Biochemist: The target is a TetR family transcriptional regulator from Micromonosporaceae, possibly just one domain of it: MFMTQMTKDDWFRVASRQLVEHGEQGLTLAALTSAAGVTQGSFYHHFGGQAGFVEAFLAHLAARAFIDVSAAADEDSTTPAGARRALRRLVEIIAAEDLELEAAVRRWSQSNARVAEVVAEIDSRRGELLGRLFLVATGDPSRAAHLTRLNGTFYLGAVHSRPVVQGEEYARMARDLERLIEPPEATP

The starting design is a 93-residue minibinder: MEEEEIEELRRELEKRFEKLLKRIDKFPFDDESFDRRYIRYLRRMFRRIRKPKPDTEAERIFIIEELKDFARLIKLFEEYLEELEEEREERRR

A model of the two together, with the target as the first chain:
Amino acid sequence: MFMTQMTKDDWFRVASRQLVEHGEQGLTLAALTSAAGVTQGSFYHHFGGQAGFVEAFLAHLAARAFIDVSAAADEDSTTPAGARRALRRLVEIIAAEDLELEAAVRRWSQSNARVAEVVAEIDSRRGELLGRLFLVATGDPSRAAHLTRLNGTFYLGAVHSRPVVQGEEYARMARDLERLIEPPEATP
Amino acid sequence: MEEEEIEELRRELEKRFEKLLKRIDKFPFDDESFDRRYIRYLRRMFRRIRKPKPDTEAERIFIIEELKDFARLIKLFEEYLEELEEEREERRR
Repeated sequence: MFMTQMTKDDWFRVASRQLVEHGEQGLTLAALTSAAGVTQGSFYHHFGGQAGFVEAFLAHLAARAFIDVSAAADEDSTTPAGARRALRRLVEIIAAEDLELEAAVRRWSQSNARVAEVVAEIDSRRGELLGRLFLVATGDPSRAAHLTRLNGTFYLGAVHSRPVVQGEEYARMARDLERLIEPPEATP
Repeated sequence: MEEEEIEELRRELEKRFEKLLKRIDKFPFDDESFDRRYIRYLRRMFRRIRKPKPDTEAERIFIIEELKDFARLIKLFEEYLEELEEEREERRR
């Protein structure tokens, strides 16, 4: 596994696996250091203790979630066609994410108020981005709000399905949903 | 928010980010780290906020919210970088 010094990124990778496999119990000091194969002193050097680790881990998860999703938007996302392209890129980005970890984080939030606050903040910021893209794409605030909520509901359904809907399965479902709600062009 | 207010906010954030960039350039961030990914995202937002004035209300809302997000992310990284700078200075003693 690891034979040398661990970076903060290495610790967050271990914590992610531990959370998926063991839930919150996997994030105790003993569990983390055992999984990493390192001393408790090394852990304290980076984080100052268990509480410090949890805050750093949550901050990392939040920043990663927003930055990765925001990568869908680009310079032409302020036009309807560009916003629709950004929405499609977002589907591919989410399909590439580890939604097992997302599900584990959301389970953790059910028993930890601080985690619940962080999850709510992430959801709010993601919803704001989606709302902006749908507003540009449709030009209609009411429709944009509806589509934002529809998209968020679908996402949560995918995350909480057993097995988790992710990867190509997620992408296919998202594309099918898009086709069902897009009006066809008028034809002869 | 009026067009003039949007431009003033843009200028304020550009100046603030340019100052932050000077500090970033002096700090030895690890290659392929999440810190560098965060910095790349900040640079990408910096380029995006320099877009022409909005033509529609939808575009206006988009730009205003992008500026708010940029301000938030700059503030968070400034605080984080200050911690890193303090830790590095302590080790040099």

Where do they meet?

Structural biologist: The binder's second helix lies along target Ala63, Ile67 and Ser70, reaching the loop around Asp74. Its third helix meets target Phe66, Thr78 and the stretch from Arg125 to Val136. Every structure and binding outcome here comes from computation, not measurement.

Biochemist: In the first trial, would Lys51→Tyr make the binder worse or better?

Structural biologist: Far worse, by prediction. This binder loop lysine rests against target Glu75 and hydrogen-bonds to its backbone. With tyrosine, no reliable binding arrangement emerges. Perhaps that acidic loop needs a flexible, positive partner. The starting design remains the running best.

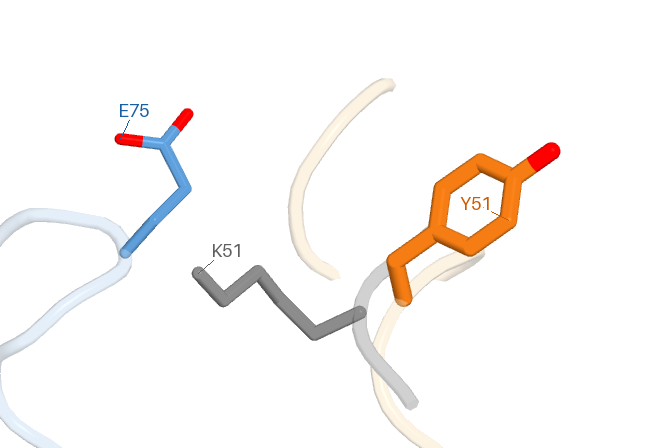
Lys51→Tyr beside target Glu75, with the old side chain gray, the new one orange and target residues blue. The close-ups each come from a single predicted structure, whose polar contacts are dashed; some don't hold up in repeat predictions, and the text doesn't count them.

Biochemist: Does Glu65→Gly weaken binding?

Structural biologist: No, it is predicted to strengthen it greatly. The glutamate, in the binder's third helix, leans on target Arg132 but sits near the like-charged Glu128. Glycine only grazes Arg132, and binder Arg48 gains contact with target Ala73. Relief of repulsion plausibly outweighs glycine's usual cost in a helix. This becomes the running best.

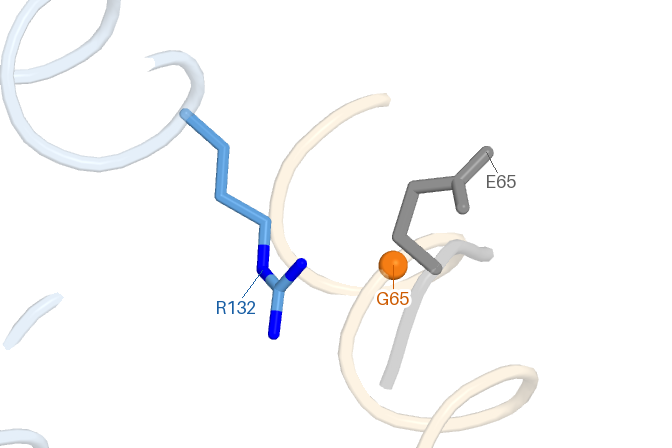
Glu65→Gly beside target Arg132.

Biochemist: Would I regret ordering Arg44→Trp, Arg48→Asn and Gly65→Trp together?

Structural biologist: Probably; predicted binding gets much worse. Both second-helix arginines hydrogen-bond to the target backbone around Ala73, and the variant cannot be placed with confidence. Lost charge or added bulk could be responsible, but no single mutation can be blamed.

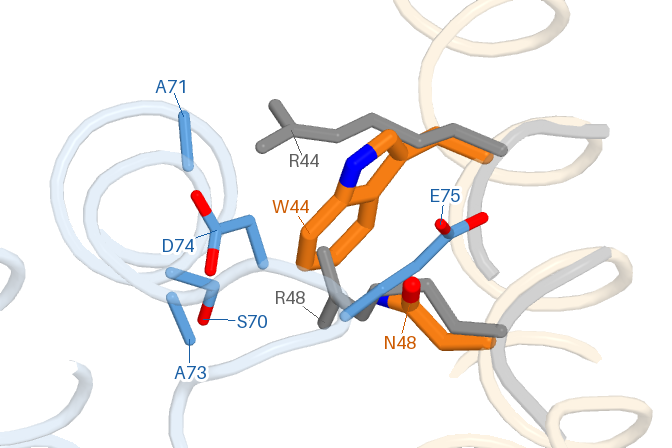
Arg44→Trp and Arg48→Asn laid onto the earlier design's pose, near target Ala71, Ala73, Asp74 and Glu75.

Biochemist: After Leu76→Ile, how well does it bind?

Structural biologist: About as well as the running best, the prediction says. Either side chain, on the binder's third helix, only brushes target Arg125, so the changed branching seems to matter little. Leucine stays.

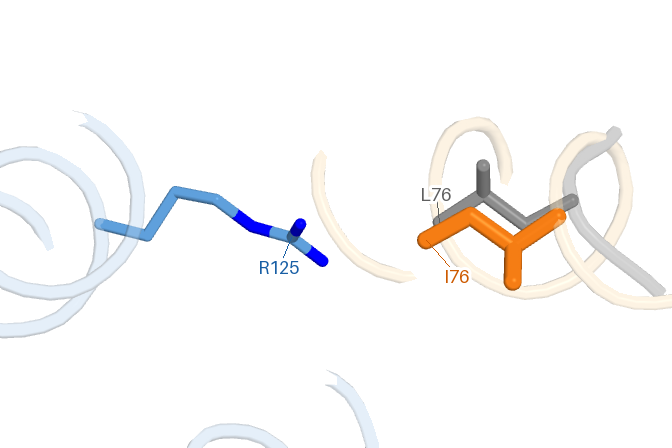
Leu76→Ile beside target Arg125.

Biochemist: Evaluate Leu84→Val: better, worse or equivalent?

Structural biologist: A far worse binder, as modelled. Leu84, further along that helix, just reaches target Lys8, and valine loses that touch. Elsewhere, binder Phe34 loses its hold on target Asp9 and His60, and binder Tyr38 leaves target Ala63. Leucine may support the arrangement of the binder's helices, which the shorter, less helix-friendly valine could disturb.

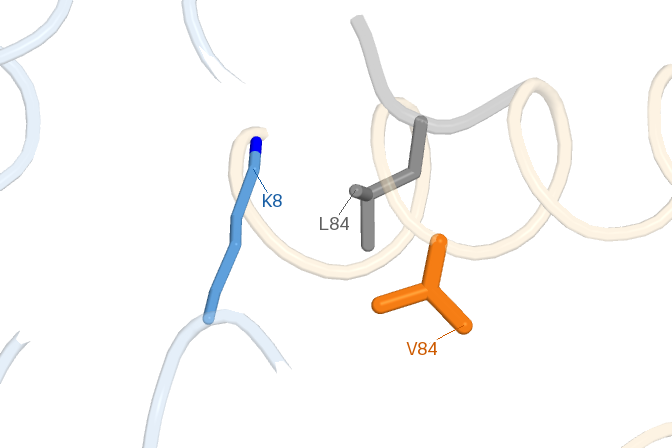
Leu84→Val beside target Lys8.

Biochemist: Would Asp30→His, Phe34→Gln and Glu87→Gln make it worse or better?

Structural biologist: Much worse, computationally. In the binder's second helix, Gln34 keeps the backbone hydrogen bond with target Asp9 and still meets His60 and Arg64, but loses Ala63. Binder position 30 loses its faint contact with target Thr7, and position 87 its salt bridge with target Lys8. Losing the nonpolar ring may hurt, though this trial cannot separate the causes.

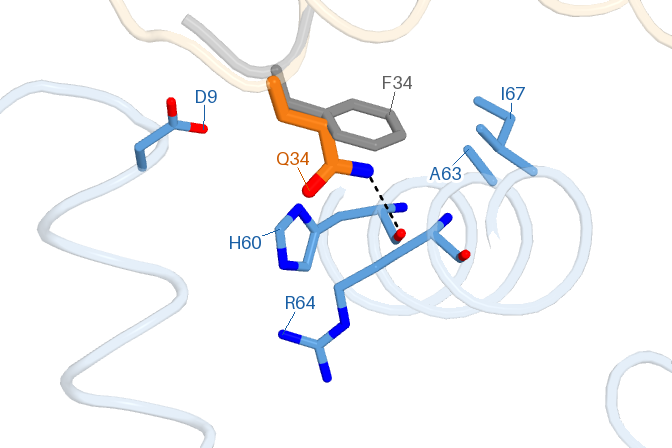
Phe34→Gln among target Asp9, His60, Ala63 and Arg64.

Biochemist: Do Phe34→Tyr, Leu73→Val and Leu84→Phe weaken binding?

Structural biologist: Yes, sharply, in the prediction. Binder Tyr34 retains only target His60, while binder Val73 still meets target Phe66 and binder Phe84 skims target Lys8. The salt bridges from binder Arg37 to target Asp68 and binder Glu87 to target Lys8 disappear. The added hydroxyl may fit poorly, but position 84 has already proved sensitive too.

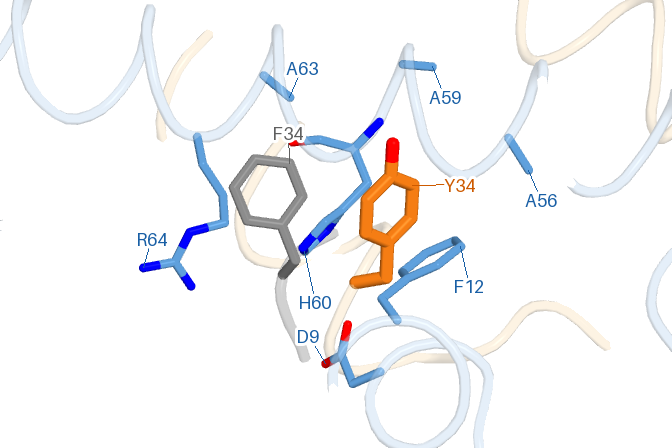
Phe34→Tyr among target Asp9, His60, Ala63 and Arg64.

Biochemist: Is Arg44→Lys something I'd regret ordering?

Structural biologist: Not really; expected binding is about unchanged. Lysine gives up the arginine's hydrogen bonds to the backbone of target Ala71 and Ala73 and finds no lasting partner, so those bonds appear dispensable. The running best stands.

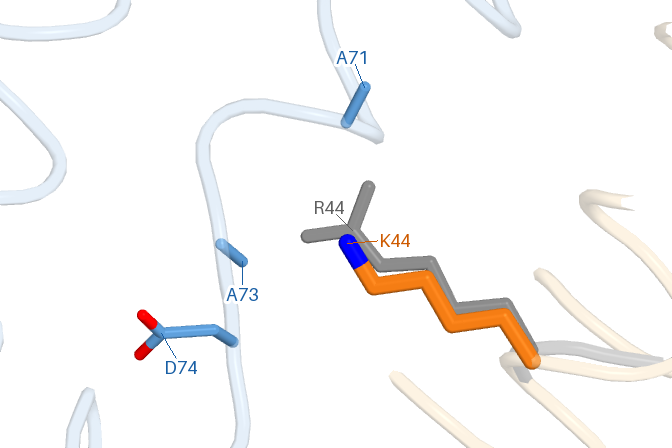
Arg44→Lys near target Ala71, Ala73 and Asp74.

Biochemist: How well does it bind after Arg48→Val, Glu59→Asn and Ile61→Ser?

Structural biologist: Far less well, by prediction. Binder Val48 keeps target Asp74 but cannot make arginine's hydrogen bond to the Ala73 backbone. On the binder's third helix, Asn59 still meets target Thr78, while Ser61 largely withdraws from target Leu135. Binder Lys51 gains a salt bridge with target Asp76, but binder Phe34 loses its backbone bond to target Asp9. Any of these mutations could contribute.

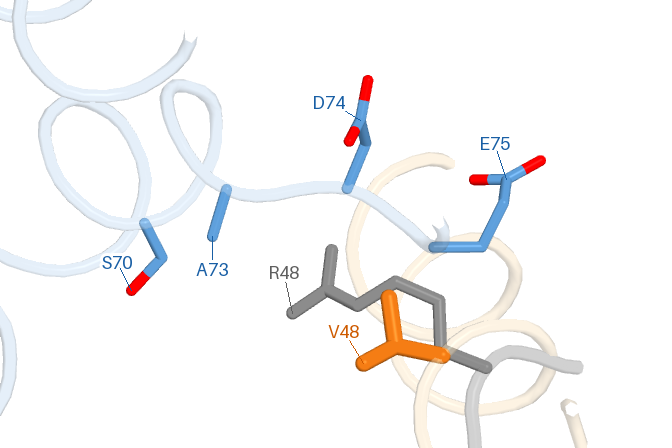
Arg48→Val near target Ala73, Asp74 and Glu75.

Biochemist: Evaluate Arg44→Ile: better, worse or equivalent?

Structural biologist: Equivalent, as computed, and not carried forward. Isoleucine drops the same backbone bonds as lysine and makes no persistent target contact. Even the positive charge seems optional here in this design.

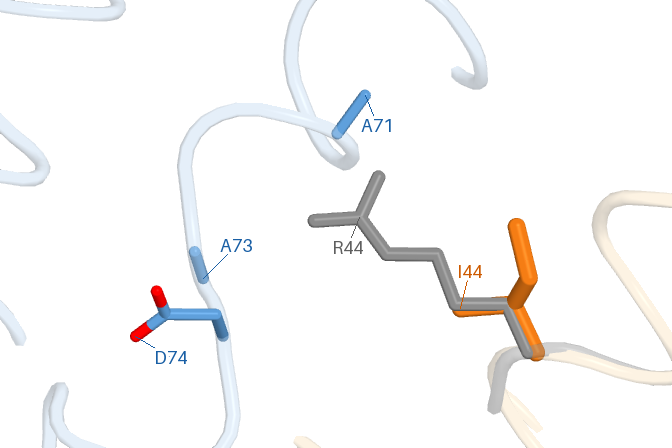
Arg44→Ile near target Ala71, Ala73 and Asp74.

Biochemist: Would Glu87→Gln alone make it worse or better?

Structural biologist: Neither, the prediction says, so glutamate stays. The salt bridge from the binder's third helix to target Lys8 fades to a light touch, apparently at little cost. That points suspicion in the earlier combination toward Asp30→His or Phe34→Gln.

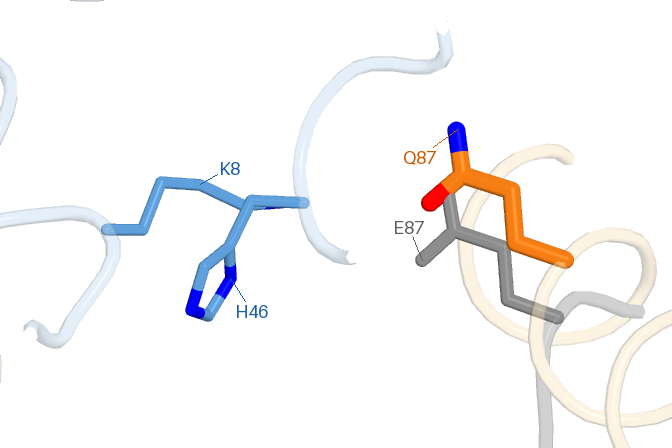
Glu87→Gln near target Lys8 and His46.

Biochemist: Do Phe34→Leu, Arg72→Tyr and Glu87→Gln weaken binding?

Structural biologist: Yes, predicted binding falls, and the binder shifts on the target. Binder Leu34 touches target Asp9 and His60 but loses Ala63, Arg64 and the backbone bond. Binder Tyr72 trades a salt bridge with target Glu128 for contact with Glu121 and Ile122, and binder Gln87 moves to target Gly48. Salt bridges form and break elsewhere. Since Glu87→Gln is tolerated alone, the other mutations are likelier causes.

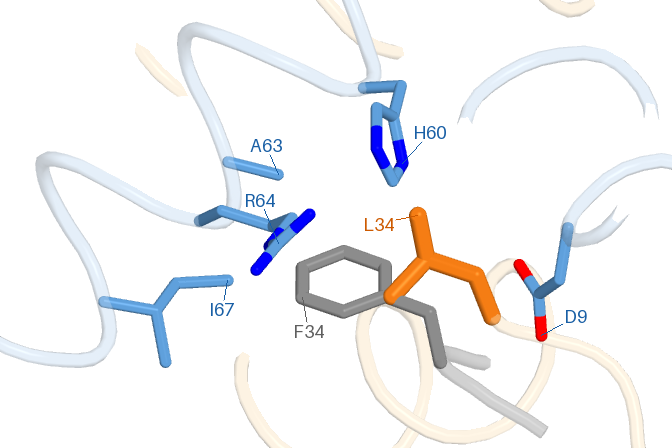
Phe34→Leu among target Asp9, His60, Ala63 and Arg64.

Biochemist: Would I regret ordering Ile61→Leu?

Structural biologist: Not really; modelled binding stays about level. Isoleucine sits against target Leu135, whereas leucine only grazes it and Arg132. Binder Arg44 also loses its bond to target Ala73. A snug fit at 61 seems unnecessary, and the running best is unchanged.

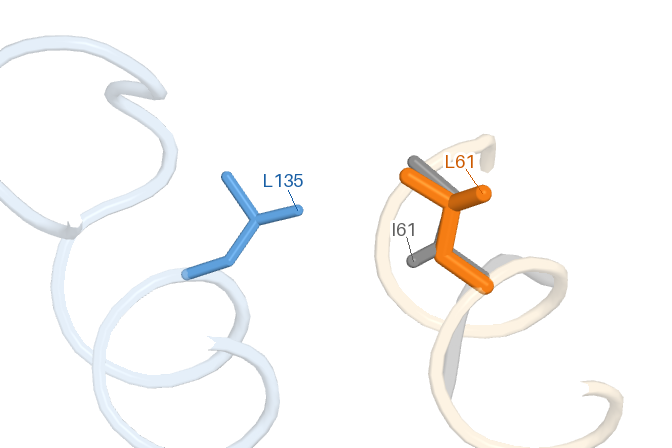
Ile61→Leu beside target Leu135.

Biochemist: After Glu2→Thr, Tyr41→Arg and Glu82→Ala, how well does it bind?

Structural biologist: Better than before, by prediction. Arg41, on the binder's second helix, keeps tyrosine's contacts with target Ile67, Ser70 and Ala71 and adds a salt bridge to Asp74. Binder Arg44 and Arg48 also pair with Asp74, releasing the target's Ala73 backbone, and Arg48 now bonds to the backbone of target Ser70. Binder positions 2 and 82 stay off the interface. Arginine's long stalk and charged tip offer a plausible explanation, but the mutation is never tested alone. All three join the running best.

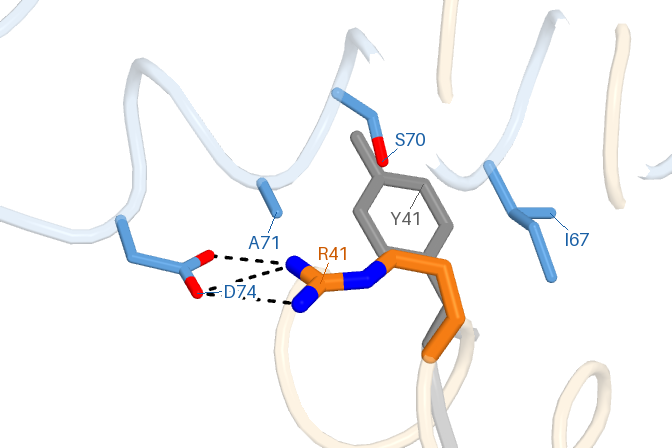
Tyr41→Arg among target Ile67, Ser70, Ala71 and Asp74.

Biochemist: Evaluate Phe62→Leu: better, worse or equivalent?

Structural biologist: Equivalent, in the prediction. On the binder's third helix, leucine keeps target Ser77, Thr78, Arg132 and Val136 but loses Leu133, with small gains and losses nearby. A smaller hydrophobic side chain seems sufficient. Phenylalanine stays.

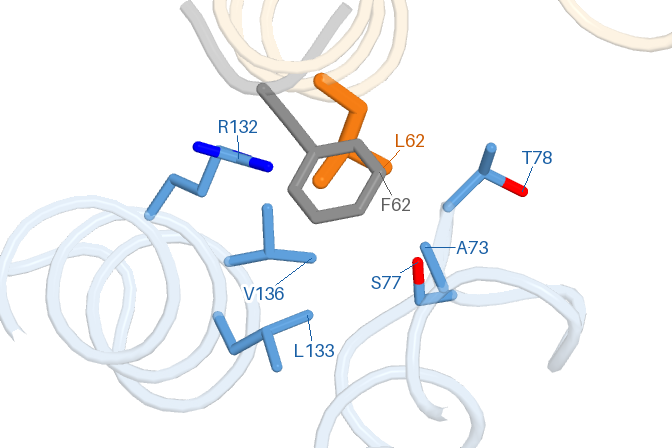
Phe62→Leu among target Ser77, Thr78, Arg132, Leu133 and Val136.

Biochemist: Which design is best overall?

Structural biologist: The one carrying Glu2→Thr, Tyr41→Arg, Glu65→Gly and Glu82→Ala, with a confidently modelled interface and far better predicted binding than the start: MTEEEIEELRRELEKRFEKLLKRIDKFPFDDESFDRRYIRRLRRMFRRIRKPKPDTEAERIFIIGELKDFARLIKLFEEYLAELEEEREERRR

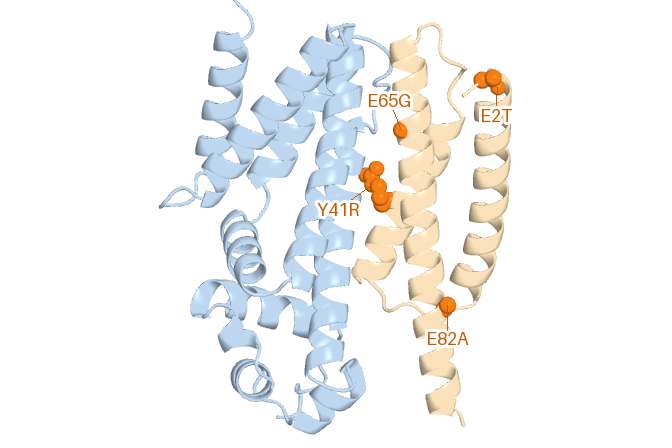
The final complex, with the target pale blue, the binder pale orange and side chains that differ from the start as orange spheres.

Biochemist: So what does this target want from a binder?

Structural biologist: The predictions favor nonpolar contact bordered by matched charges. Binder Phe34 and Tyr38 cover the target's Ala63 and Ile67 patch, Leu73 and Leu76 meet target Phe66, and phenylalanine or leucine at 62 sits by target Val136. Every variant replacing Phe34 fares worse, though always alongside other mutations.

Toward the target's acidic Asp74 and Glu75, they favor long, positive side chains: Lys51 and probably Arg41 and Arg48, with position 44 more forgiving. In the best design, binder Arg37 pairs with target Asp68, binder Glu66 and Asp69 with target Arg132, and binder Arg72 with target Glu128, though none is tested alone.

They argue against glutamate at binder position 65 near target Glu128, where glycine does much better, against tyrosine at 51, and against valine at 84, where leucine matters despite hardly reaching the target.